Side-chain chemistry of a nanobody interface with prephenate dehydrogenase

A largely helical site on prephenate dehydrogenase from Celerinatantimonas posed a mixed chemical problem. Its leucine, valine and tyrosine side chains offered surface to bury, but they lay among glutamates, lysines and amides, which are costly to remove from water unless given polar partners. None of the binders described here was made or tested, and all structures and binding effects were predicted.

Target sequence: MNQEKVIEQLKINIKAIYHKAVDADKVISAQQADGLGQFDKIFVNDSPFSTEADHFLPYVEELANDLLRLQQCEDEQDFKKVLETLVVKIELAHKTLASFKQLLG

Starting nanobody: QVQLVESGGGLVQPGGSLRLSCAASRSLSSSDMMGWYRQAPGKERESVASHIGPYYPRYADSVKGRFTISRDNAKNTVYLQMNSLKPEDTAVYYCTTIDFETQEASWGQGTQVTVSS

A model of the two together, with the target as the first chain:
Amino acid sequence: MNQEKVIEQLKINIKAIYHKAVDADKVISAQQADGLGQFDKIFVNDSPFSTEADHFLPYVEELANDLLRLQQCEDEQDFKKVLETLVVKIELAHKTLASFKQLLG
Amino acid sequence: QVQLVESGGGLVQPGGSLRLSCAASRSLSSSDMMGWYRQAPGKERESVASHIGPYYPRYADSVKGRFTISRDNAKNTVYLQMNSLKPEDTAVYYCTTIDFETQEASWGQGTQVTVSS
Repeated sequence: MNQEKVIEQLKINIKAIYHKAVDADKVISAQQADGLGQFDKIFVNDSPFSTEADHFLPYVEELANDLLRLQQCEDEQDFKKVLETLVVKIELAHKTLASFKQLLG
Repeated sequence: QVQLVESGGGLVQPGGSLRLSCAASRSLSSSDMMGWYRQAPGKERESVASHIGPYYPRYADSVKGRFTISRDNAKNTVYLQMNSLKPEDTAVYYCTTIDFETQEASWGQGTQVTVSS
């Protein structure tokens, strides 16, 4: 019943994360090209993401795939399970991108 | 709206190769994620390979080292090169795009790949 509203809010959130990730990745790529600043992975500790990358956009790709999977769920229990994990990933992505922007600041 | 048409599926023996093609009705930009999904009988549709922007392609663990996604921008065509095929790869393969500006997906109708002796 509320699934359509939830999906729309998730689209809004992932779109915002995408824009921030594009900006952050431009900076990361420029630093790598100059041999300045280097790190192996965005998340060094346990994270809910399956992705391990040194740029943000691959993580947004995982979020987009998770949203697509959520929209394919026919069972309410499956929907809730996928949603719970997706929300945690979105929150972490927002926090990490905000911290990254602060460091550039 | 993007229209996607897959081709190149078929029957192949284990250890064989196939190349799937996906023709897009318009040019795709760096904000479009290109992907291949598959669905085996009785299973959920799963991501196989995807690619966005200038980054390395990403693959499901079950196909790493065997499958390669690529793109021909002049032909607006995405490819999936599938090598060392196994019976477990039997599925309908779908080409997909996701517009990251809207999070809207487009799907092809699918092409059957059957790996059987």

Residues were numbered sequentially along each chain, not by an antibody scheme, and every edit was to the binder. Initially, its CDR1 and CDR2 loops gathered around target Glu61, CDR3 reached across to target Lys11, Tyr18 and His19, and the framework covered target Leu68. Each mutant was compared with the best sequence so far, termed the working design.

The first mutant, S50K+Y55K, was predicted to bind worse than the starting design. In CDR2, Ser50 had hydrogen-bonded to target Glu61 and Tyr55 had packed against target Leu57. The mutant had no reliable pose. Lysine could in principle pair with glutamate, but may have been too long for the space serine occupied.

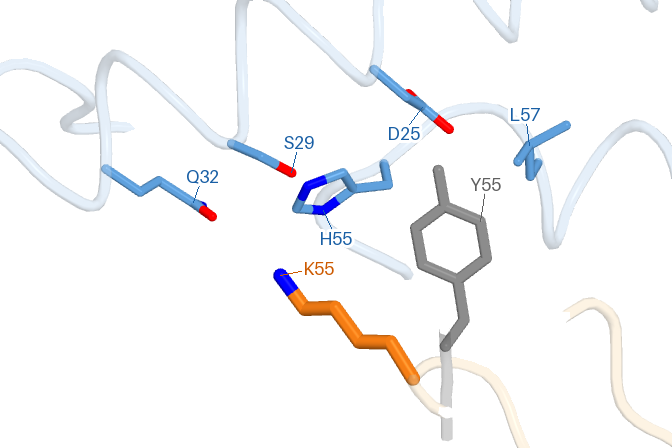
Y55K near target His55 and Leu57, with the old side chain gray, the new one orange and target residues blue. The close-ups each come from a single predicted structure, whose polar contacts are dashed; some don't hold up in repeat predictions, and the text doesn't count them.

The modelled interface after S50N+R58K was plausibly less stable. Arg58, also in CDR2, had hydrogen-bonded to target Thr51 and lain against Pro58 and Glu61. Both edits preserved polarity, yet no binding mode was resolved, leaving their separate effects unknown.

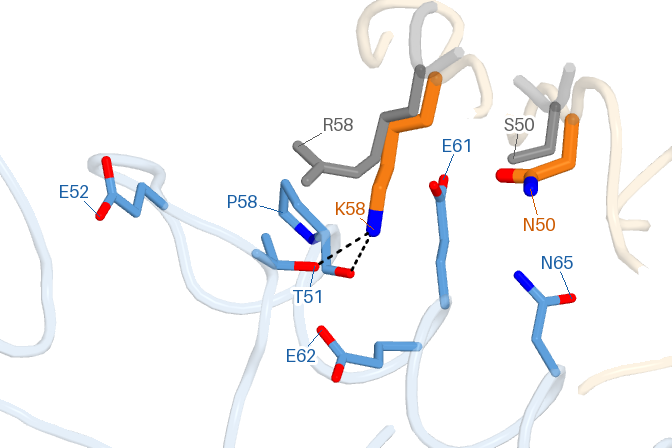
R58K and S50N with target Thr51, Pro58, Glu61 and Asn65.

Predictions for Y55S+F100R suggested poorer binding. Phe100 in CDR3 had covered target Tyr18, Val60, Glu61 and Ala64. No convincing complex emerged, perhaps because arginine brought a charge onto this mostly nonpolar patch, although the ring at binder position 55 was removed too.

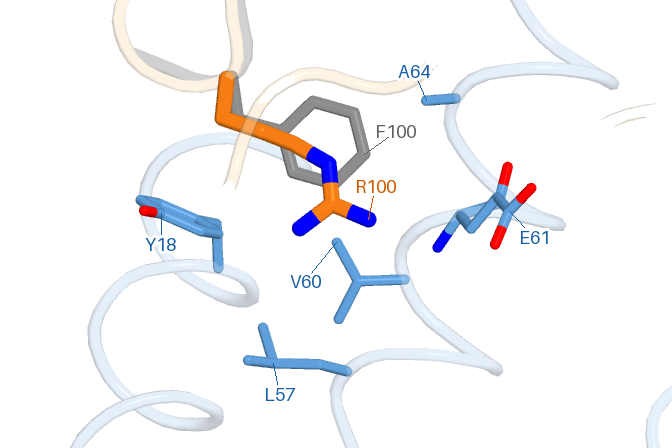
F100R with target Tyr18, Val60, Glu61 and Ala64.

I52L+E104D was expected to leave the binder about as able to bind, and was not adopted. Leucine in CDR2 kept isoleucine's contact with target Glu61 but lost Leu57, while the shorter aspartate in CDR3 preserved the salt bridge to target Lys11.

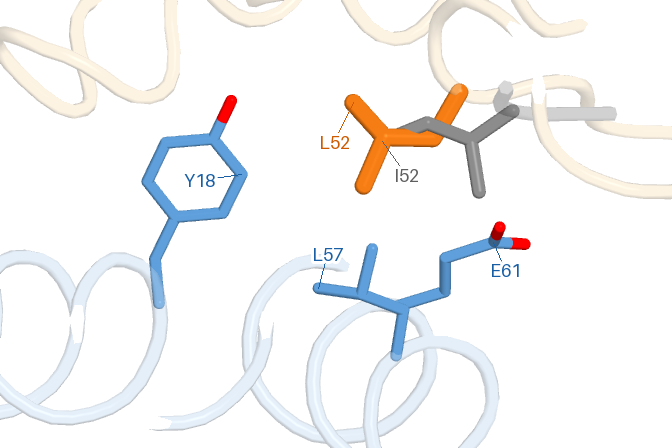
I52L with target Tyr18, Leu57 and Glu61.

For I98M+F100I+E101H, predicted affinity was lower. These CDR3 edits replaced Ile98, which had touched target Ala64, the Phe100 ring, and Glu101, which had hydrogen-bonded to target His19. The pose became uncertain, so retaining hydrophobic side chains at the first two positions was apparently not enough.

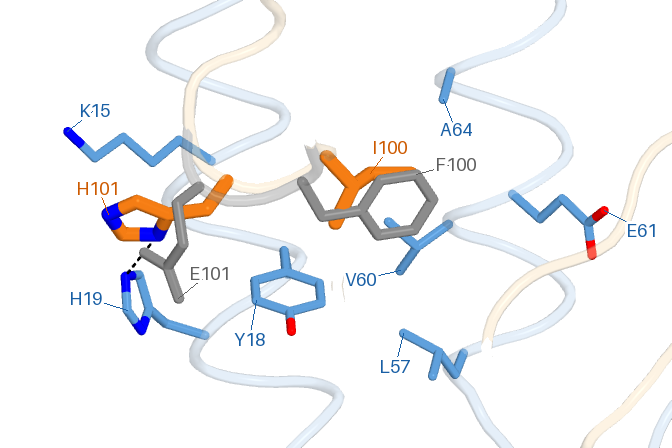
F100I and E101H with target Tyr18, His19, Val60 and Ala64.

P54E+A105D was predicted to bind better and became the working design. Position 54 in CDR2 had no steady target contact before or after. In CDR3, Ala105 had only grazed target Leu68, whereas Asp105 packed against it and formed a salt bridge to Lys11, which binder Glu104 relinquished. The backbone of binder His51 also gained a hydrogen bond to target Glu61. The aspartate offered the more direct explanation, but was not examined alone.

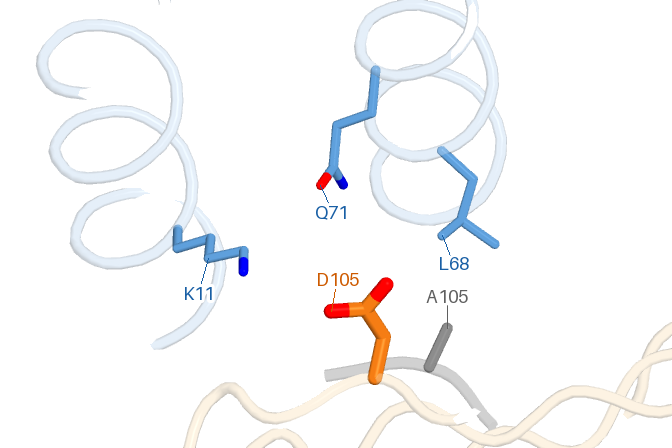
A105D with target Lys11, Leu68 and Gln71.

After Y55G+E101M, the computed interface was plausibly less stable. Glycine gave up the tyrosine's packing on target Asp25, His55 and Leu57. Met101 kept the backbone hydrogen bond to target Lys15 but merely rested against His19, where glutamate had made a hydrogen bond. Either loss could have contributed.

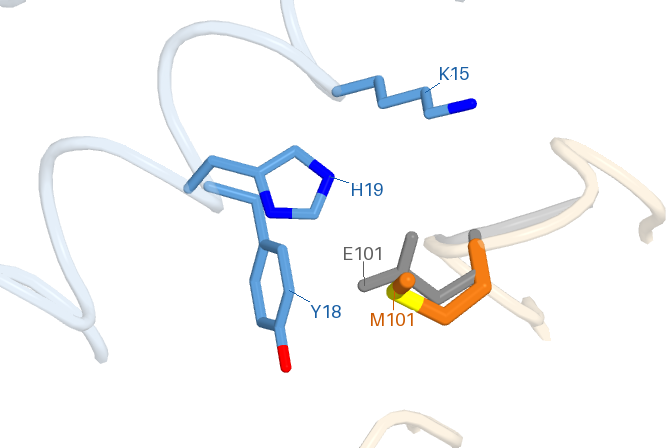
E101M with target Lys15, Tyr18 and His19.

Modelling M33R+S50N suggested far poorer binding. Met33 in CDR1 had packed on target Glu61 and Ala64, and Ser50 by now hydrogen-bonded to both Glu61 and Asn65. No dependable pose remained. The larger polar side chains may have crowded this region, despite arginine's complementary charge.

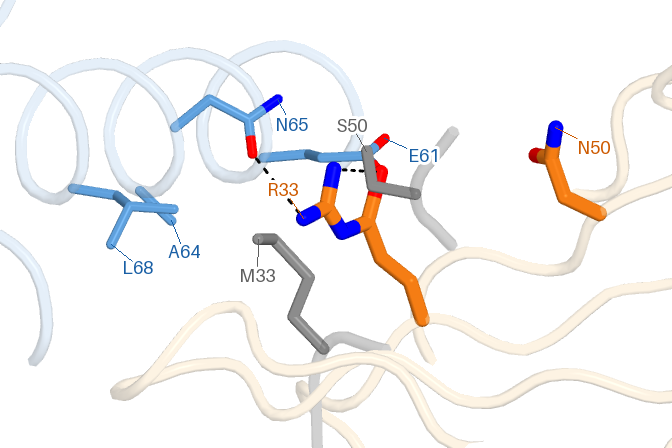
M33R and S50N with target Glu61, Ala64 and Asn65.

I52N+E101Y+D105Y was expected to leave the binder much less able to bind, and could not be placed with confidence. It put an amide where Ile52 had packed against target Tyr18 and Glu61, and removed the carboxylates that had engaged target His19 and Lys11. Nonpolar packing and polar pairing were thus probably disturbed together.

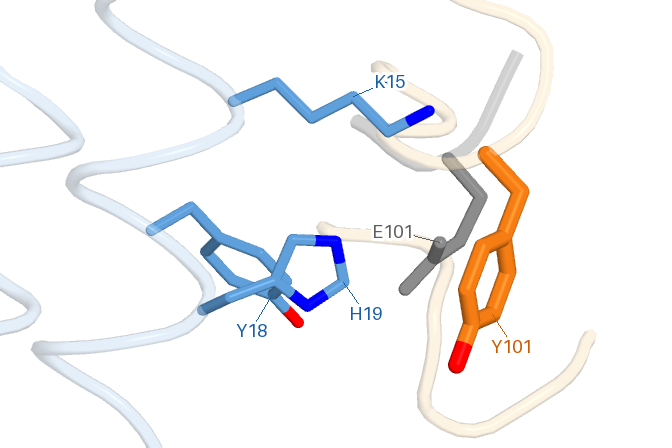
E101Y with target Lys15, Tyr18 and His19.

With D32G, predicted affinity was higher, and the edit was carried forward. Asp32 in CDR1 had made no steady contact, and glycine only brushed target Tyr18. Elsewhere, binder Met33 gained target Asn65 and binder Ile52 gained target Val60, although framework Glu44 approached the like-charged target Asp78. The benefit seemed indirect, possibly arising from a more flexible loop or the removal of an unpaired charge.

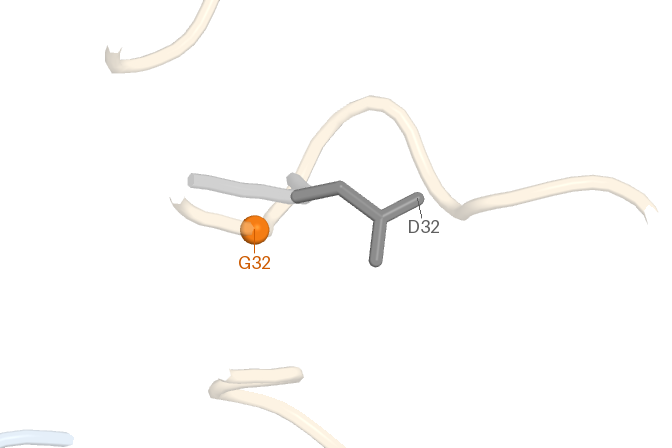
D32G, with no target residue close enough to be drawn.

I52F+E101L was predicted to bind far worse. Ile52 had fitted against target Leu57, Val60 and Glu61, where a phenyl ring may have been too bulky, and leucine could not reproduce the hydrogen bond from Glu101 to target His19. The model settled on no clear pose.

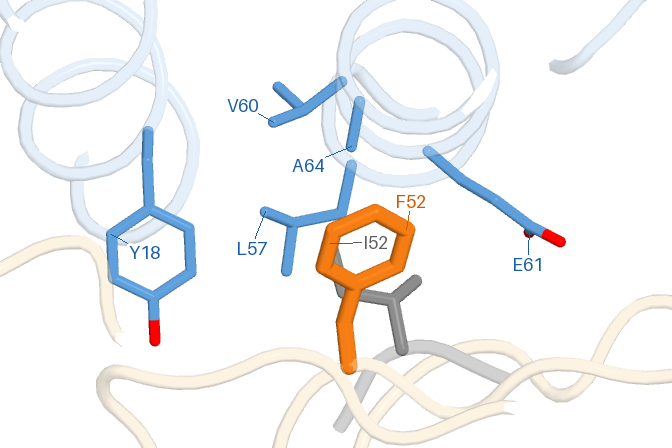
I52F with target Tyr18, Leu57, Val60 and Glu61.

The predicted interface after S50V+R58E+I98Q was plausibly as stable as before, but the pose was different. The original residues had engaged target Thr51, Glu61, Glu62, Ala64, Asn65 and Leu68. Their replacements lay near the target's N-terminus, with Val50 on Gln9, Glu58 on Ile12, Asn13 and Ala16, and Gln98 on Met1 and Val6. The tie therefore did not show tolerance at the original site, and the working design was kept.

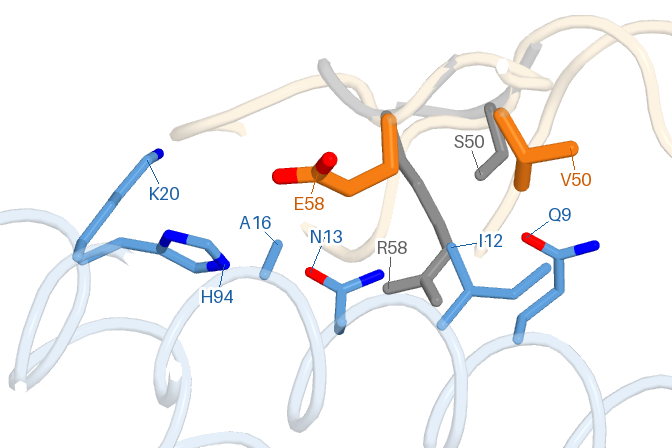
R58E and S50V near target Gln9, Ile12, Asn13 and Ala16, with the old binder laid onto the new pose.

Calculations on F100H+D105S suggested far poorer binding, with no well-defined complex. Phe100 had covered target Ile14, Tyr18, Val60 and Ala64, a surface probably ill suited to the more polar histidine. Serine, meanwhile, lacked the charge and reach with which Asp105 had engaged target Lys11 and Gln71.

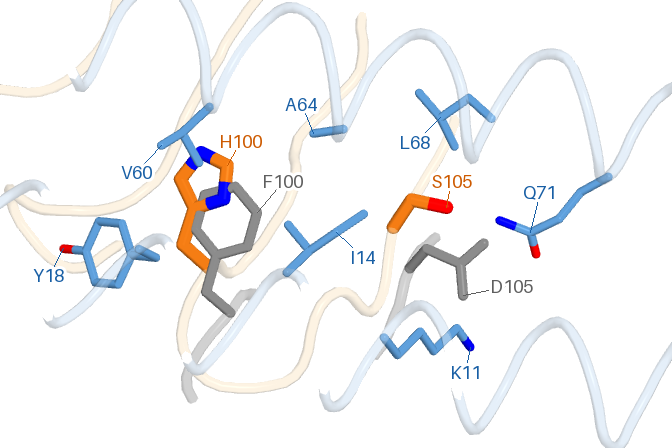
F100H and D105S with target Lys11, Tyr18, Val60 and Gln71.

M33P was expected to leave the binder much less able to bind. Methionine had extended over target Glu61, Ala64 and Asn65, and this edit alone abolished a reliable pose. Proline presumably could not span that surface, and may also have distorted the backbone.

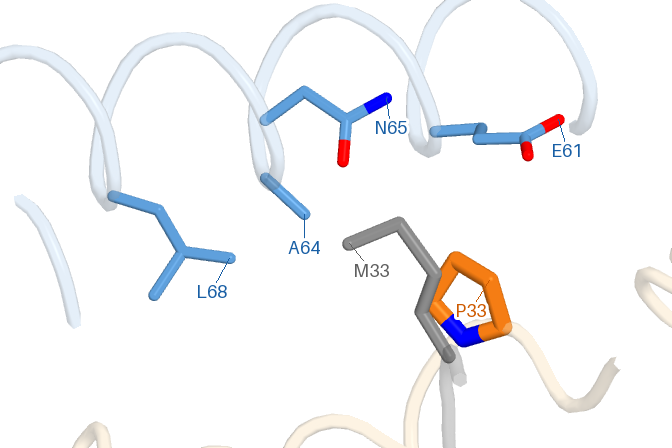
M33P with target Glu61, Ala64 and Asn65.

For Y55S+R58K, predicted affinity was higher, and both edits entered the working design. Serine lost the tyrosine's remaining contact, with target His55. Lysine kept the hydrogen bond to target Thr51 and gained packing on Pro58, but lacked arginine's salt bridge to Glu62. These contacts did not readily explain the gain. Each edit had appeared in an earlier, poorer mutant, which hinted that its partner there, or the earlier background, had been responsible.

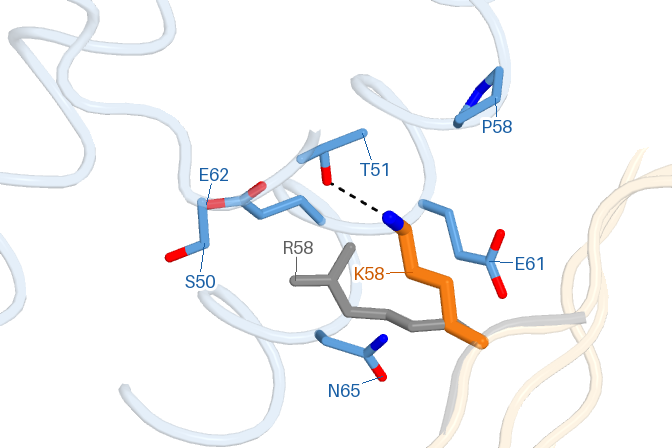
R58K with target Thr51, Pro58, Glu61 and Glu62.

K58L+Q103W was predicted to bind far worse. Leucine still touched target Thr51 but could not hydrogen-bond to it. In CDR3, Gln103 had lain along target Lys11, Ile12 and Lys15, whereas tryptophan packed on Lys11, Ile14 and Leu67. The bulky ring may have displaced the loop, since binder Ile98 and Phe100 lost packing and Asp105 lost its salt bridge.

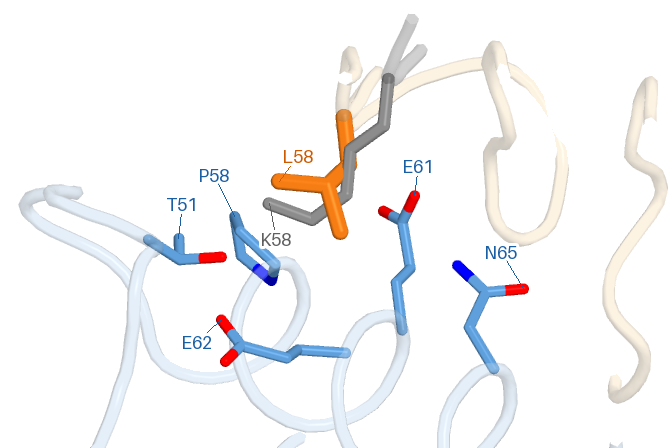
K58L with target Thr51, Pro58, Glu61 and Glu62.

The modelled interface after M33F+G53S+Q103M was plausibly more stable, and all three edits were retained. Phe33 kept methionine's contacts and extended to target Leu68. Ser53 in CDR2 skimmed target Tyr18 and Leu57, where glycine had made no steady contact. Met103 preserved the backbone hydrogen bond to target Lys11 and exchanged packing on Ile12 for Ile14. Added nonpolar burial may have outweighed binder Phe100's loss of target Ile14 and Ala64, though no edit could be credited individually.

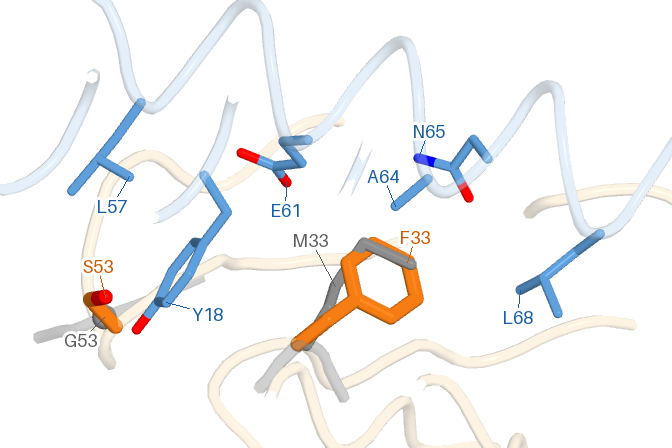
M33F and G53S with target Tyr18, Leu57, Glu61 and Leu68.

Predictions for S55Y+Y56S+P57I suggested essentially unchanged binding, and the working design stood. The restored Tyr55 hydrogen-bonded to target Asp25 and took over packing on His55 and Leu57 from binder Tyr56. Ser56 kept target Pro58 and hydrogen-bonded to Glu61, while position 57 remained peripheral. A ring at either neighbouring position could apparently cover this patch.

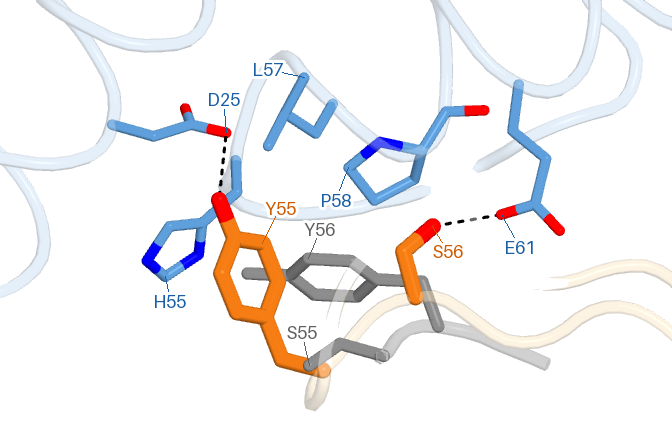
Y56S and S55Y with target Asp25, His55, Leu57, Pro58 and Glu61.

The best design overall carried D32G+M33F+G53S+P54E+Y55S+R58K+Q103M+A105D. It had a confidently modelled interface and was predicted to bind far better than the starting nanobody.

Final sequence: QVQLVESGGGLVQPGGSLRLSCAASRSLSSSGFMGWYRQAPGKERESVASHISESYPKYADSVKGRFTISRDNAKNTVYLQMNSLKPEDTAVYYCTTIDFETMEDSWGQGTQVTVSS

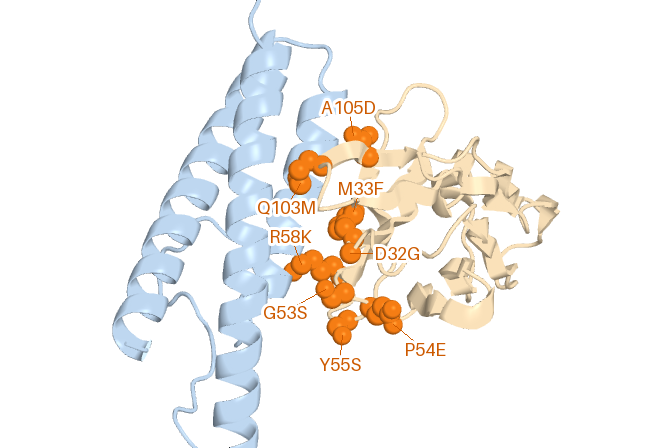
The final complex, with the target pale blue, the binder pale orange and side chains that differ from the start as orange spheres.

Taken together, the predictions favored hydrophobic cover of the target's Glu61–Leu68 stretch, supplied by binder Phe33, Ile98 and framework Tyr37 and Trp107. Around target Tyr18, Leu57 and Val60, they favored a branched aliphatic residue at binder position 52, phenylalanine at 100 and a tyrosine at 55 or 56. The preferred polar partners were a small serine at 50 for target Glu61 and Asn65, lysine at 58 for Thr51, and glutamate at 101 for His19. Glycine suited position 32, methionine 103, and aspartate 105, although its salt bridge was absent from the final model.

The clearest change to avoid was proline at 33. On evidence from combined edits only, the predictions also disfavored arginine at 33, lysine or asparagine at 50, a polar or aromatic residue at 52, leucine at 58, tryptophan at 103, and replacement of Phe100, Glu101 or Asp105.